# Designing a minibinder against TrbN

A helical tryptophan, with a phenylalanine one turn before it and a second tryptophan one turn after, marks this site on the conjugal transfer protein TrbN from Pseudomonadota. All structures and outcomes here are computed rather than measured, and real binding may differ.

Target sequence: MKPLFALAAALAAFSAFAQTPGGSPATPNSDDFYAIRPATIDCVIRAAQKQGVPANVLLALASVEGGKNGQFVGNTNGSRDIGHFQINTIHWKQNGRFAQYPSITQQDVAWRGCYNAELAAWMLRQHINEPTGQDFWTRVANYHSKTPKYNAVYRSKLIPFAIQWGNWLQQRYAHVSVSQQ

Starting binder sequence: LAELFGSSGGNSESSRKFQKALLEHLEERYEEGGLEEAVEMLRDIIRPSQRTLDILDFSEESEEIEEMRETVVSNRRKVQKLLKRLERELREQQ

Here is the predicted structure of the unmutated complex.
């Protein structure tokens, strides 16, 4: 009788350990959102809404990262940056964000532009929600680098574009969440 | 610096807020690394401006998309003008 409680406790502990704050990363399916095509403004907004991040911040990331659909950009450490949001291949390595999800492939991330945006939004949410004591924009810029100098340079470029997108969005999309900053 | 952006209109609060934020962060870069770092930041802004236009080009056409495109083009032109002036100042220091 008592062994059943031990099994249930172990399963609950495993499930909690396997989950990140804010849920698992999405996997592509047959919905048109996951089609093989470049991202659009509409699908970047939808990706932000799906993940509960400010749409102006996600659009600003797209502007600053500036990848192209299907693009792989090599780094000096042997990793590559993939697609619109320049998602790094380190995330597929041991202990990476995608290591436990074999259905999340680099090819899908490269060529499914709205999917690339949704994964970027999911990663952005993780950075925003980290309890680091840092201010909001520093936490956002941790998407690019946690090294203080590179973070500061990145957010100096990012914030003006987030403001530009935010003002435009608020005038045209009453239901879209934007950063108040 | 405000003169470079022309402060010509209240046609876009988005443009004024963008320009203000850009100038504040440009001054921050200047305090950290002098004129060279400020010039480098402006050079780095040109690419994000073009990449914003690329995203707009993949979206379905609308009056809203065209308005944003015009805003981005206008702001990019102002950044290019400011960059040119700061590059001249940098050469004069060397």
């Amino acid at each position: 009788m008592k062994p059943l409680f031990a099994l249930a406790a172990a399963l609950a502990a495993f499930s909690a350990f396997a989950q990140t704050p804010g849920g698992s990363p999405a996997t592509p399916n047959s919905d048109d959102f996951y089609a093989i095509r470049p991202a659009t403004i509409d699908c970047v907004i939808r990706a932000a809404q799906k993940q509960g991040v400010p749409a102006n911040v996600l659009l600003a990331l797209a502007s600053v990262e500036g990848g192209k659909n299907g693009q792989f950009v090599g780094n000096t450490n042997g990793s590559r940056d993939i697609g619109h949001f320049q998602i790094n291949t380190i995330h597929w390595k041991q202990n990476g964000r995608f290591a436990q999800y074999p259905s999340i492939t680099q090819q899908d991330v490269a060529w499914r532009g709205c999917y690339n945006a949704e994964l970027a939004a999911w990663m952005l949410r993780q950075h925003i929600n980290e309890p680091t004591g840092q201010d909001f924009w520093t936490r956002v810029a941790n998407y690019h680098s946690k090294t203080p100098k590179y973070n500061a340079v990145y957010r100096s470029k990012l914030i003006p574009f987030a403001i530009q997108w935010g003002n435009w969005l608020q005038q045209r999309y009453a239901h879209v969440s934007v950063s108040q900053q | 610096l405000a003169e470079l952006f022309g402060s010509s209109g209240g046609n876009s609060e988005s443009s004024r807020k963008f320009q203000k934020a850009l100038l504040e962060h440009l001054e921050e870069r200047y305090e950290e690394g002098g004129l060279e770092e400020a010039v480098e930041m402006l050079r780095d802004i040109i690419r994000p401006s073009q990449r914003t236009l690329d995203i707009l080009d993949f979206s379905e056409e609308s009056e809203e998309i065209e308005e944003m495109r015009e805003t981005v083009v206008s702001n990019r032109r102002k950044v290019q003008k400011l960059l040119k002036r700061l590059e001249r100042e940098l050469r004069e220091q060397q």

The 94-residue binder meets TrbN with three helices. The first lies along the target's Ser156 and Pro160, the second crosses its Phe161 and Trp165, and the third covers its Gln164 and Trp168. Every edit is made to the binder, on the best design so far.

## M68L

M68L is predicted to impair binding. In the binder's third helix, Met68 rests against the target's Gln164, Trp165 and Trp168. Leucine keeps the tryptophans but loses Gln164, suggesting that a shorter, branched chain fits this surface less well. Methionine stays.

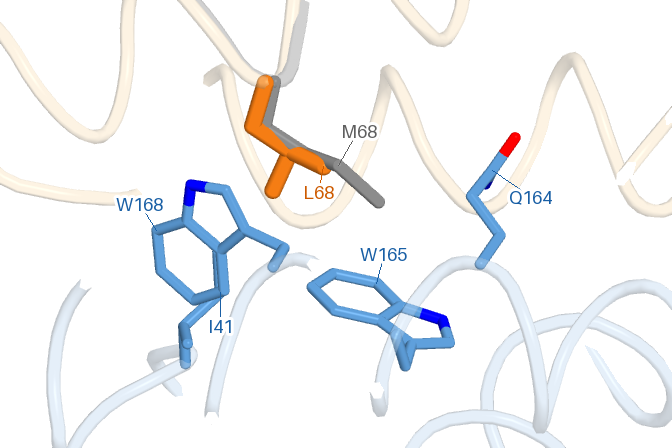
M68L beside the target's Gln164, Trp165 and Trp168, with the old side chain gray, the new one orange and target residues blue. These views use one predicted model apiece and draw its polar contacts as dashes; the discussion ignores those that don't recur across predictions.

## F18R and M68E

F18R with M68E is expected to reduce affinity sharply and is not kept. The binder's Phe18, in the first helix, covers the target's Pro160 and Gln164, while its Met68 meets the tryptophans. The mutant cannot be placed reliably. Burying charges at these largely nonpolar contacts is probably costly, though neither edit is isolated.

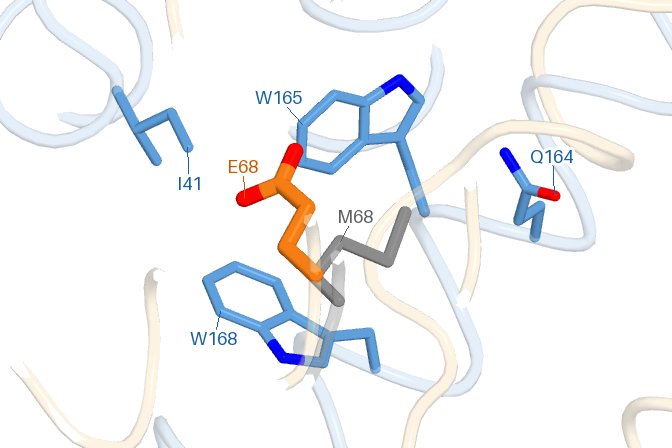
M68E, overlaid on the earlier design's pose, near the target's Gln164, Trp165 and Trp168.

## I55E

I55E is predicted to be very damaging, so isoleucine remains. Ile55, in the binder's second helix, contacts the target's Ala62, and the mutant has no dependable bound structure. Glutamate probably pays to shed water beside a methyl group that cannot compensate its charge.

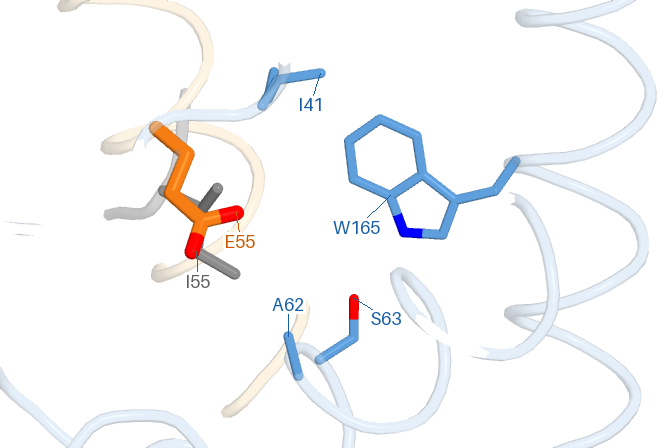
I55E among the target's Ile41, Ala62, Ser63 and Trp165.

## K17I and M68L

Combining K17I with M68L is predicted to impair binding severely, and both are dropped. Lys17, in the binder's first helix, only grazes the target's Ile163 and Asn167. The mutant fares worse than M68L alone, which implicates the isoleucine, but its position on TrbN is too uncertain to show why.

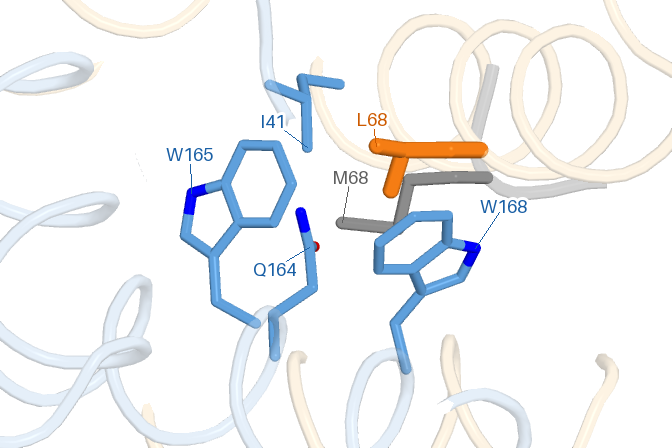
M68L with the target's Ile41, Gln164, Trp165 and Trp168.

## A21D and E64F

A large loss of affinity is expected from A21D with E64F, and neither is retained. The binder's Ala21 sits at the edge of the target's Pro160 and Ile163. Its Glu64 makes a backbone hydrogen bond to the target's Trp168 and touches Arg172. No trustworthy complex emerges. Either adding an acid near nonpolar residues or removing one beside arginine could be responsible.

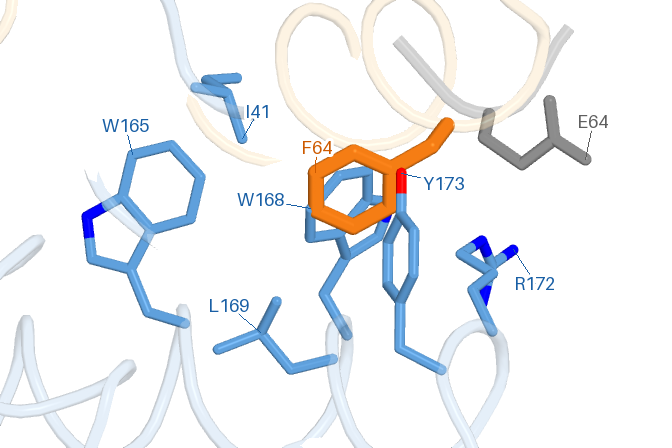
E64F, overlaid on the earlier design's pose, near the target's Trp168, Arg172 and Tyr173.

## K17S, L22Y and E37F

The mutant carrying K17S, L22Y and E37F is predicted to be highly damaging and is set aside. The original residues touch TrbN only lightly: Lys17 at the target's Ile163 and Asn167, Leu22 at its Pro160, and Glu37 at its Lys149 and Val153. The larger aromatic rings may crowd the fit, but no reliable arrangement is available to confirm this.

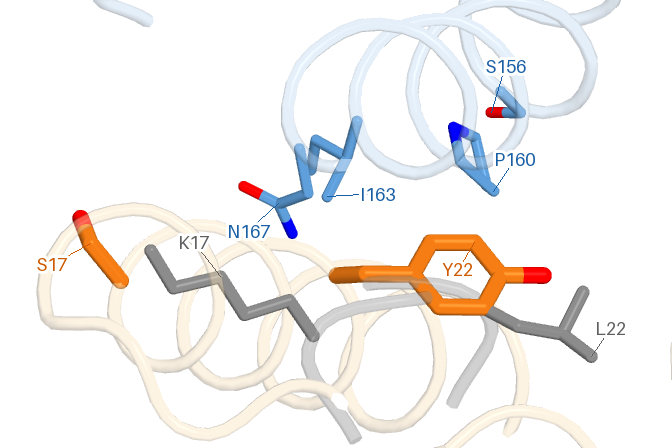
L22Y and K17S, overlaid on the earlier design's pose, near the target's Pro160, Ile163 and Asn167.

## A21I, M41T and L56F

Together, A21I, M41T and L56F are expected to reduce affinity greatly, leaving the starting design in place. In the binder's second helix, Met41 contacts the target's Ser156, and Leu56 nestles against the target's Ile41 and Trp165. Extra bulk at binder position 21 or 56 might hold the surfaces apart, though the new contacts cannot be resolved.

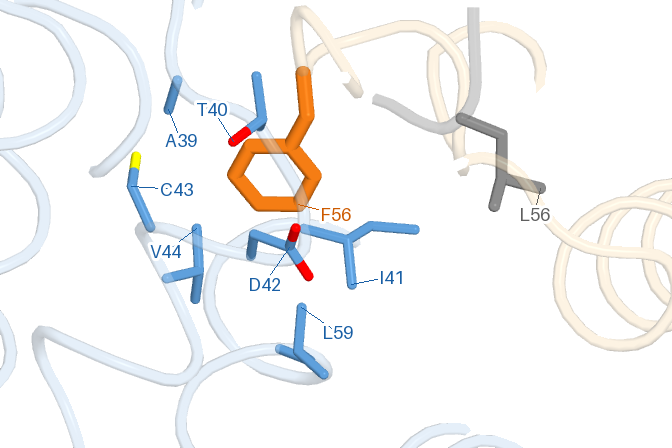
L56F, overlaid on the earlier design's pose, near the target's Ala39, Thr40 and Ile41.

## H25L, S49E and T71Q

H25L, S49E and T71Q are jointly predicted to impair binding and are discarded. Like histidine, the binder's Leu25 contacts the target's Ser156, Ile159 and Pro160, and its Gln71 stays peripheral. Glu49 presses on the target's Phe161, which serine only brushed. A carboxylate against that ring is a plausible but unproven cause.

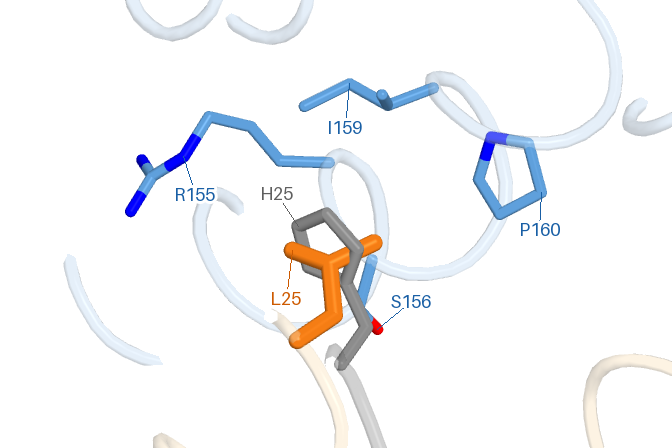
H25L beside the target's Ser156, Ile159 and Pro160.

## L22V

L22V is expected to enhance affinity greatly and gives the best design so far. Leu22, in the binder's first helix, scarcely meets the target's Pro160, whereas valine settles against it. Elsewhere, the binder's Arg51 gains contact with the target's Ser63, and its Ile45 loses the target's Lys157. The smaller side chain may let the helices seat more snugly.

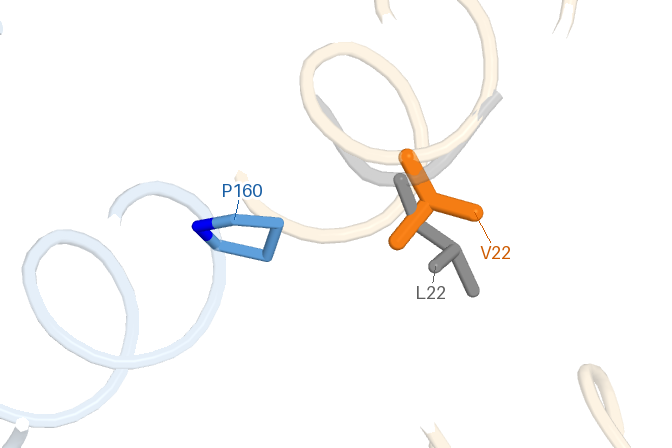
L22V beside the target's Pro160.

## H25Y, S49W and M68Y

Introducing H25Y, S49W and M68Y is predicted to be strongly damaging, so only L22V carries forward. The binder's Tyr25 keeps the target's Ser156 but loses Ile159. Its Trp49 hydrogen-bonds to the target's Gln164, and its Tyr68 to the backbone of Gln164 and Trp165. However, the binder's Phe18 loses the target's Phe161 and Gln164, suggesting that the large rings disturb packing more than the new bonds repay.

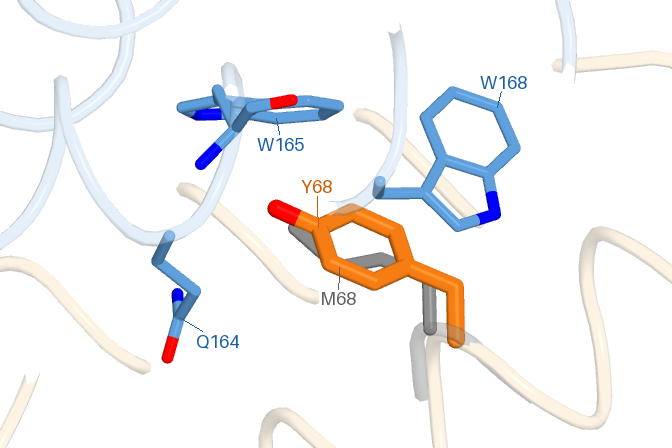
M68Y beside the target's Gln164, Trp165 and Trp168.

## H25Q and F58D

H25Q with F58D is predicted to improve binding, and both are kept. The binder's Gln25 adds the target's Pro160 to histidine's contacts with Ser156 and Ile159. Its Phe58 only skimmed the target's Ala39 and Thr40, and aspartate makes no lasting contact. A better fit at position 25 or a polar residue at a seemingly exposed position may outweigh the binder's Ser59 losing its hydrogen bond to the target's Ile41.

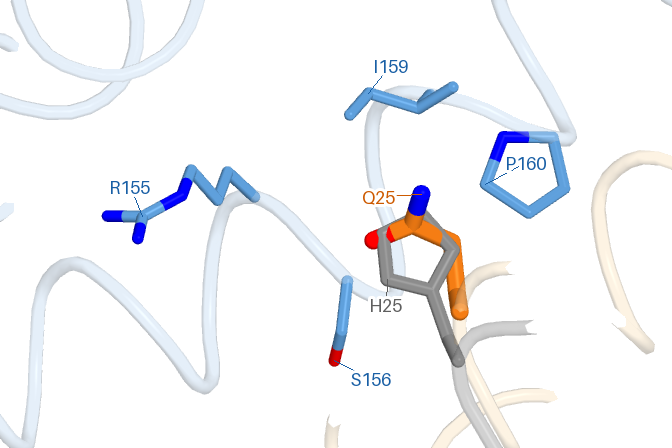
H25Q beside the target's Ser156, Ile159 and Pro160.

## M41H, P48A and R51N

The second-helix edits M41H, P48A and R51N are predicted to be advantageous and join the best design so far. Where methionine merely touched the target's Ser156, His41 hydrogen-bonds to it and reaches Lys157. The binder's Ala48 keeps the target's Phe161 but gives up Val64. Its Asn51 bonds to the target backbone at Ser63 instead of Gly66, and a positive charge near the target's Lys68 disappears.

The binder's Asp44 also gains a salt bridge to the target's Lys157, and its Ser59 recovers the lost hydrogen bond. Better polar pairing may explain the gain, but no single edit can be credited.

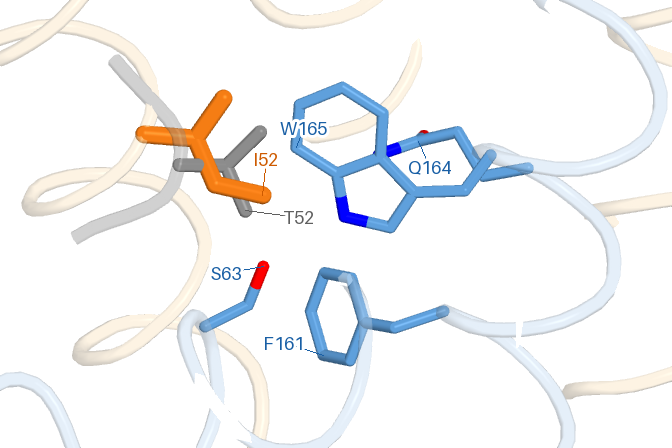
T52I is the subject of this close-up, with the target's Ser63, Phe161 and Trp165.



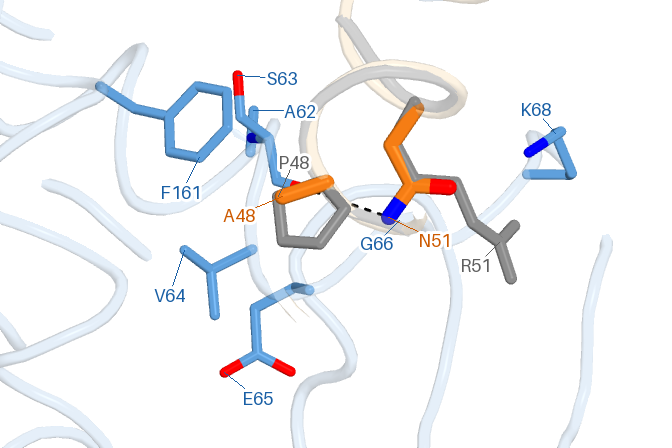
R51N and P48A near the target's Ser63, Gly66, Lys68 and Phe161.

## T52I and M68R

T52I with M68R, made just before the preceding mutant and compared with the design carrying L22V, H25Q and F58D, is expected to reduce affinity steeply and is not kept. The binder's Thr52 hydrogen-bonds to the target's Ser63 and touches Trp165. The mutant has no credible placement. A charge replacing methionine against the target's tryptophans is one possible cause, and added bulk at binder position 52 another.

## K17E, A48V and E64D

Added to the design containing M41H, P48A and R51N, the edits K17E, A48V and E64D are predicted to be tolerated, without a gain to carry forward. The binder's Glu17 gains a hydrogen bond to the target's Asn167, and its Val48 adds the target's Ser63 and Val64. Its shorter Asp64 loses the target's Arg172, and other contacts lapse, so gains and losses may cancel.

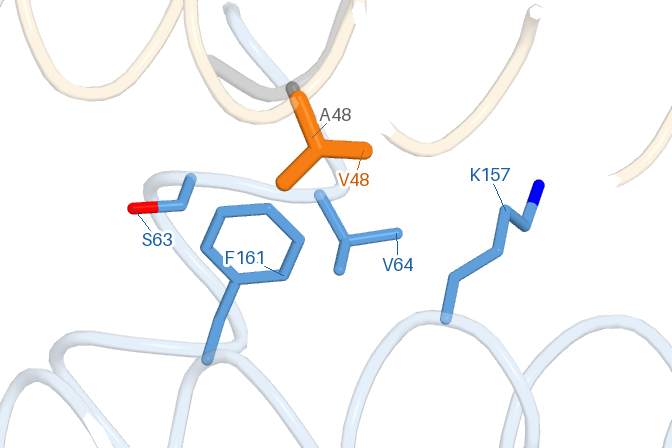
A48V among the target's Ser63, Val64 and Phe161.

## Q25I and D54T

Expected affinity is essentially unchanged by Q25I with D54T, and neither is adopted. The binder's Ile25 adds contact with the target's Ile159, while its Thr54 gives up aspartate's salt bridge to the target's Lys68. Nonpolar contact may offset the lost polar pairing.

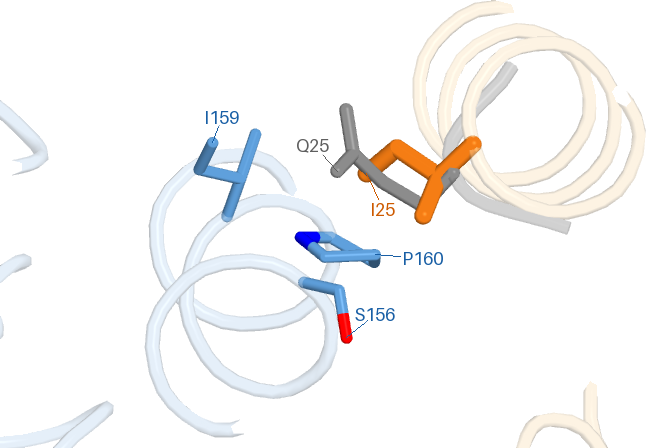
Q25I beside the target's Ser156, Ile159 and Pro160.

## I45S, T52V and D58S

I45S, T52V and D58S are predicted to be neutral together, so the best design so far stands. The binder's Ser45 still meets the target's Phe161, and its position 58 stays marginal. Val52 loses threonine's hydrogen bond to the target's Ser63 but lies against Phe161 and Trp165, suggesting that a similarly sized residue can manage without that bond.

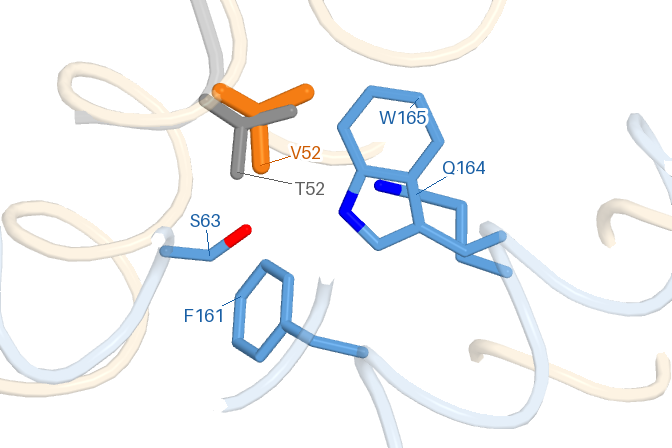
T52V among the target's Ser63, Phe161 and Trp165.

## What TrbN wants from a binder

The best design overall carries L22V, H25Q, M41H, P48A, R51N and F58D, and is predicted to bind far better than the start.

Final binder sequence: LAELFGSSGGNSESSRKFQKAVLEQLEERYEEGGLEEAVEHLRDIIRASQNTLDILDDSEESEEIEEMRETVVSNRRKVQKLLKRLERELREQQ

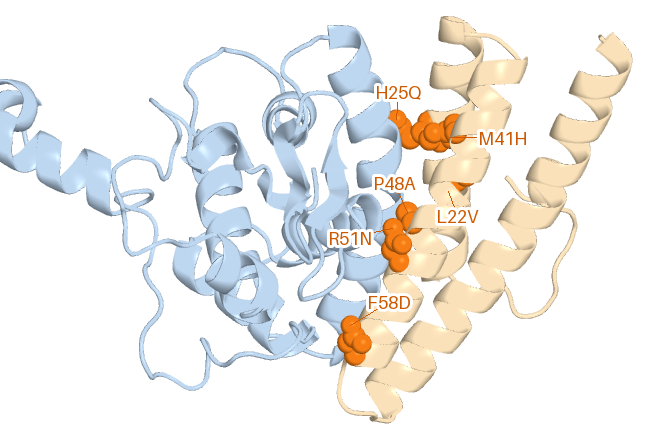
The final complex, with the target pale blue, the binder pale orange and side chains that differ from the start as orange spheres.

The predictions favor a nonpolar core in which the binder's Phe18, Ile55, Leu56 and Met68 cover the target's Pro160, Phe161, Ile41 and tryptophans. Single edits give the clearest evidence, supporting compact valine at binder position 22, isoleucine over glutamate at 55, and methionine over leucine at 68.

Around that core, grouped edits favor polar binder residues: Gln25 and His41 beside the target's Ser156, and neutral Asn51 near its Lys68. The binder's Glu37, Asp44 and Asp54 supply modelled salt bridges to target lysines, while its positions 45, 48 and 58 appear more forgiving. The predictions argue against placing charges in the core or adding several bulky side chains at once, even when these bring new hydrogen bonds.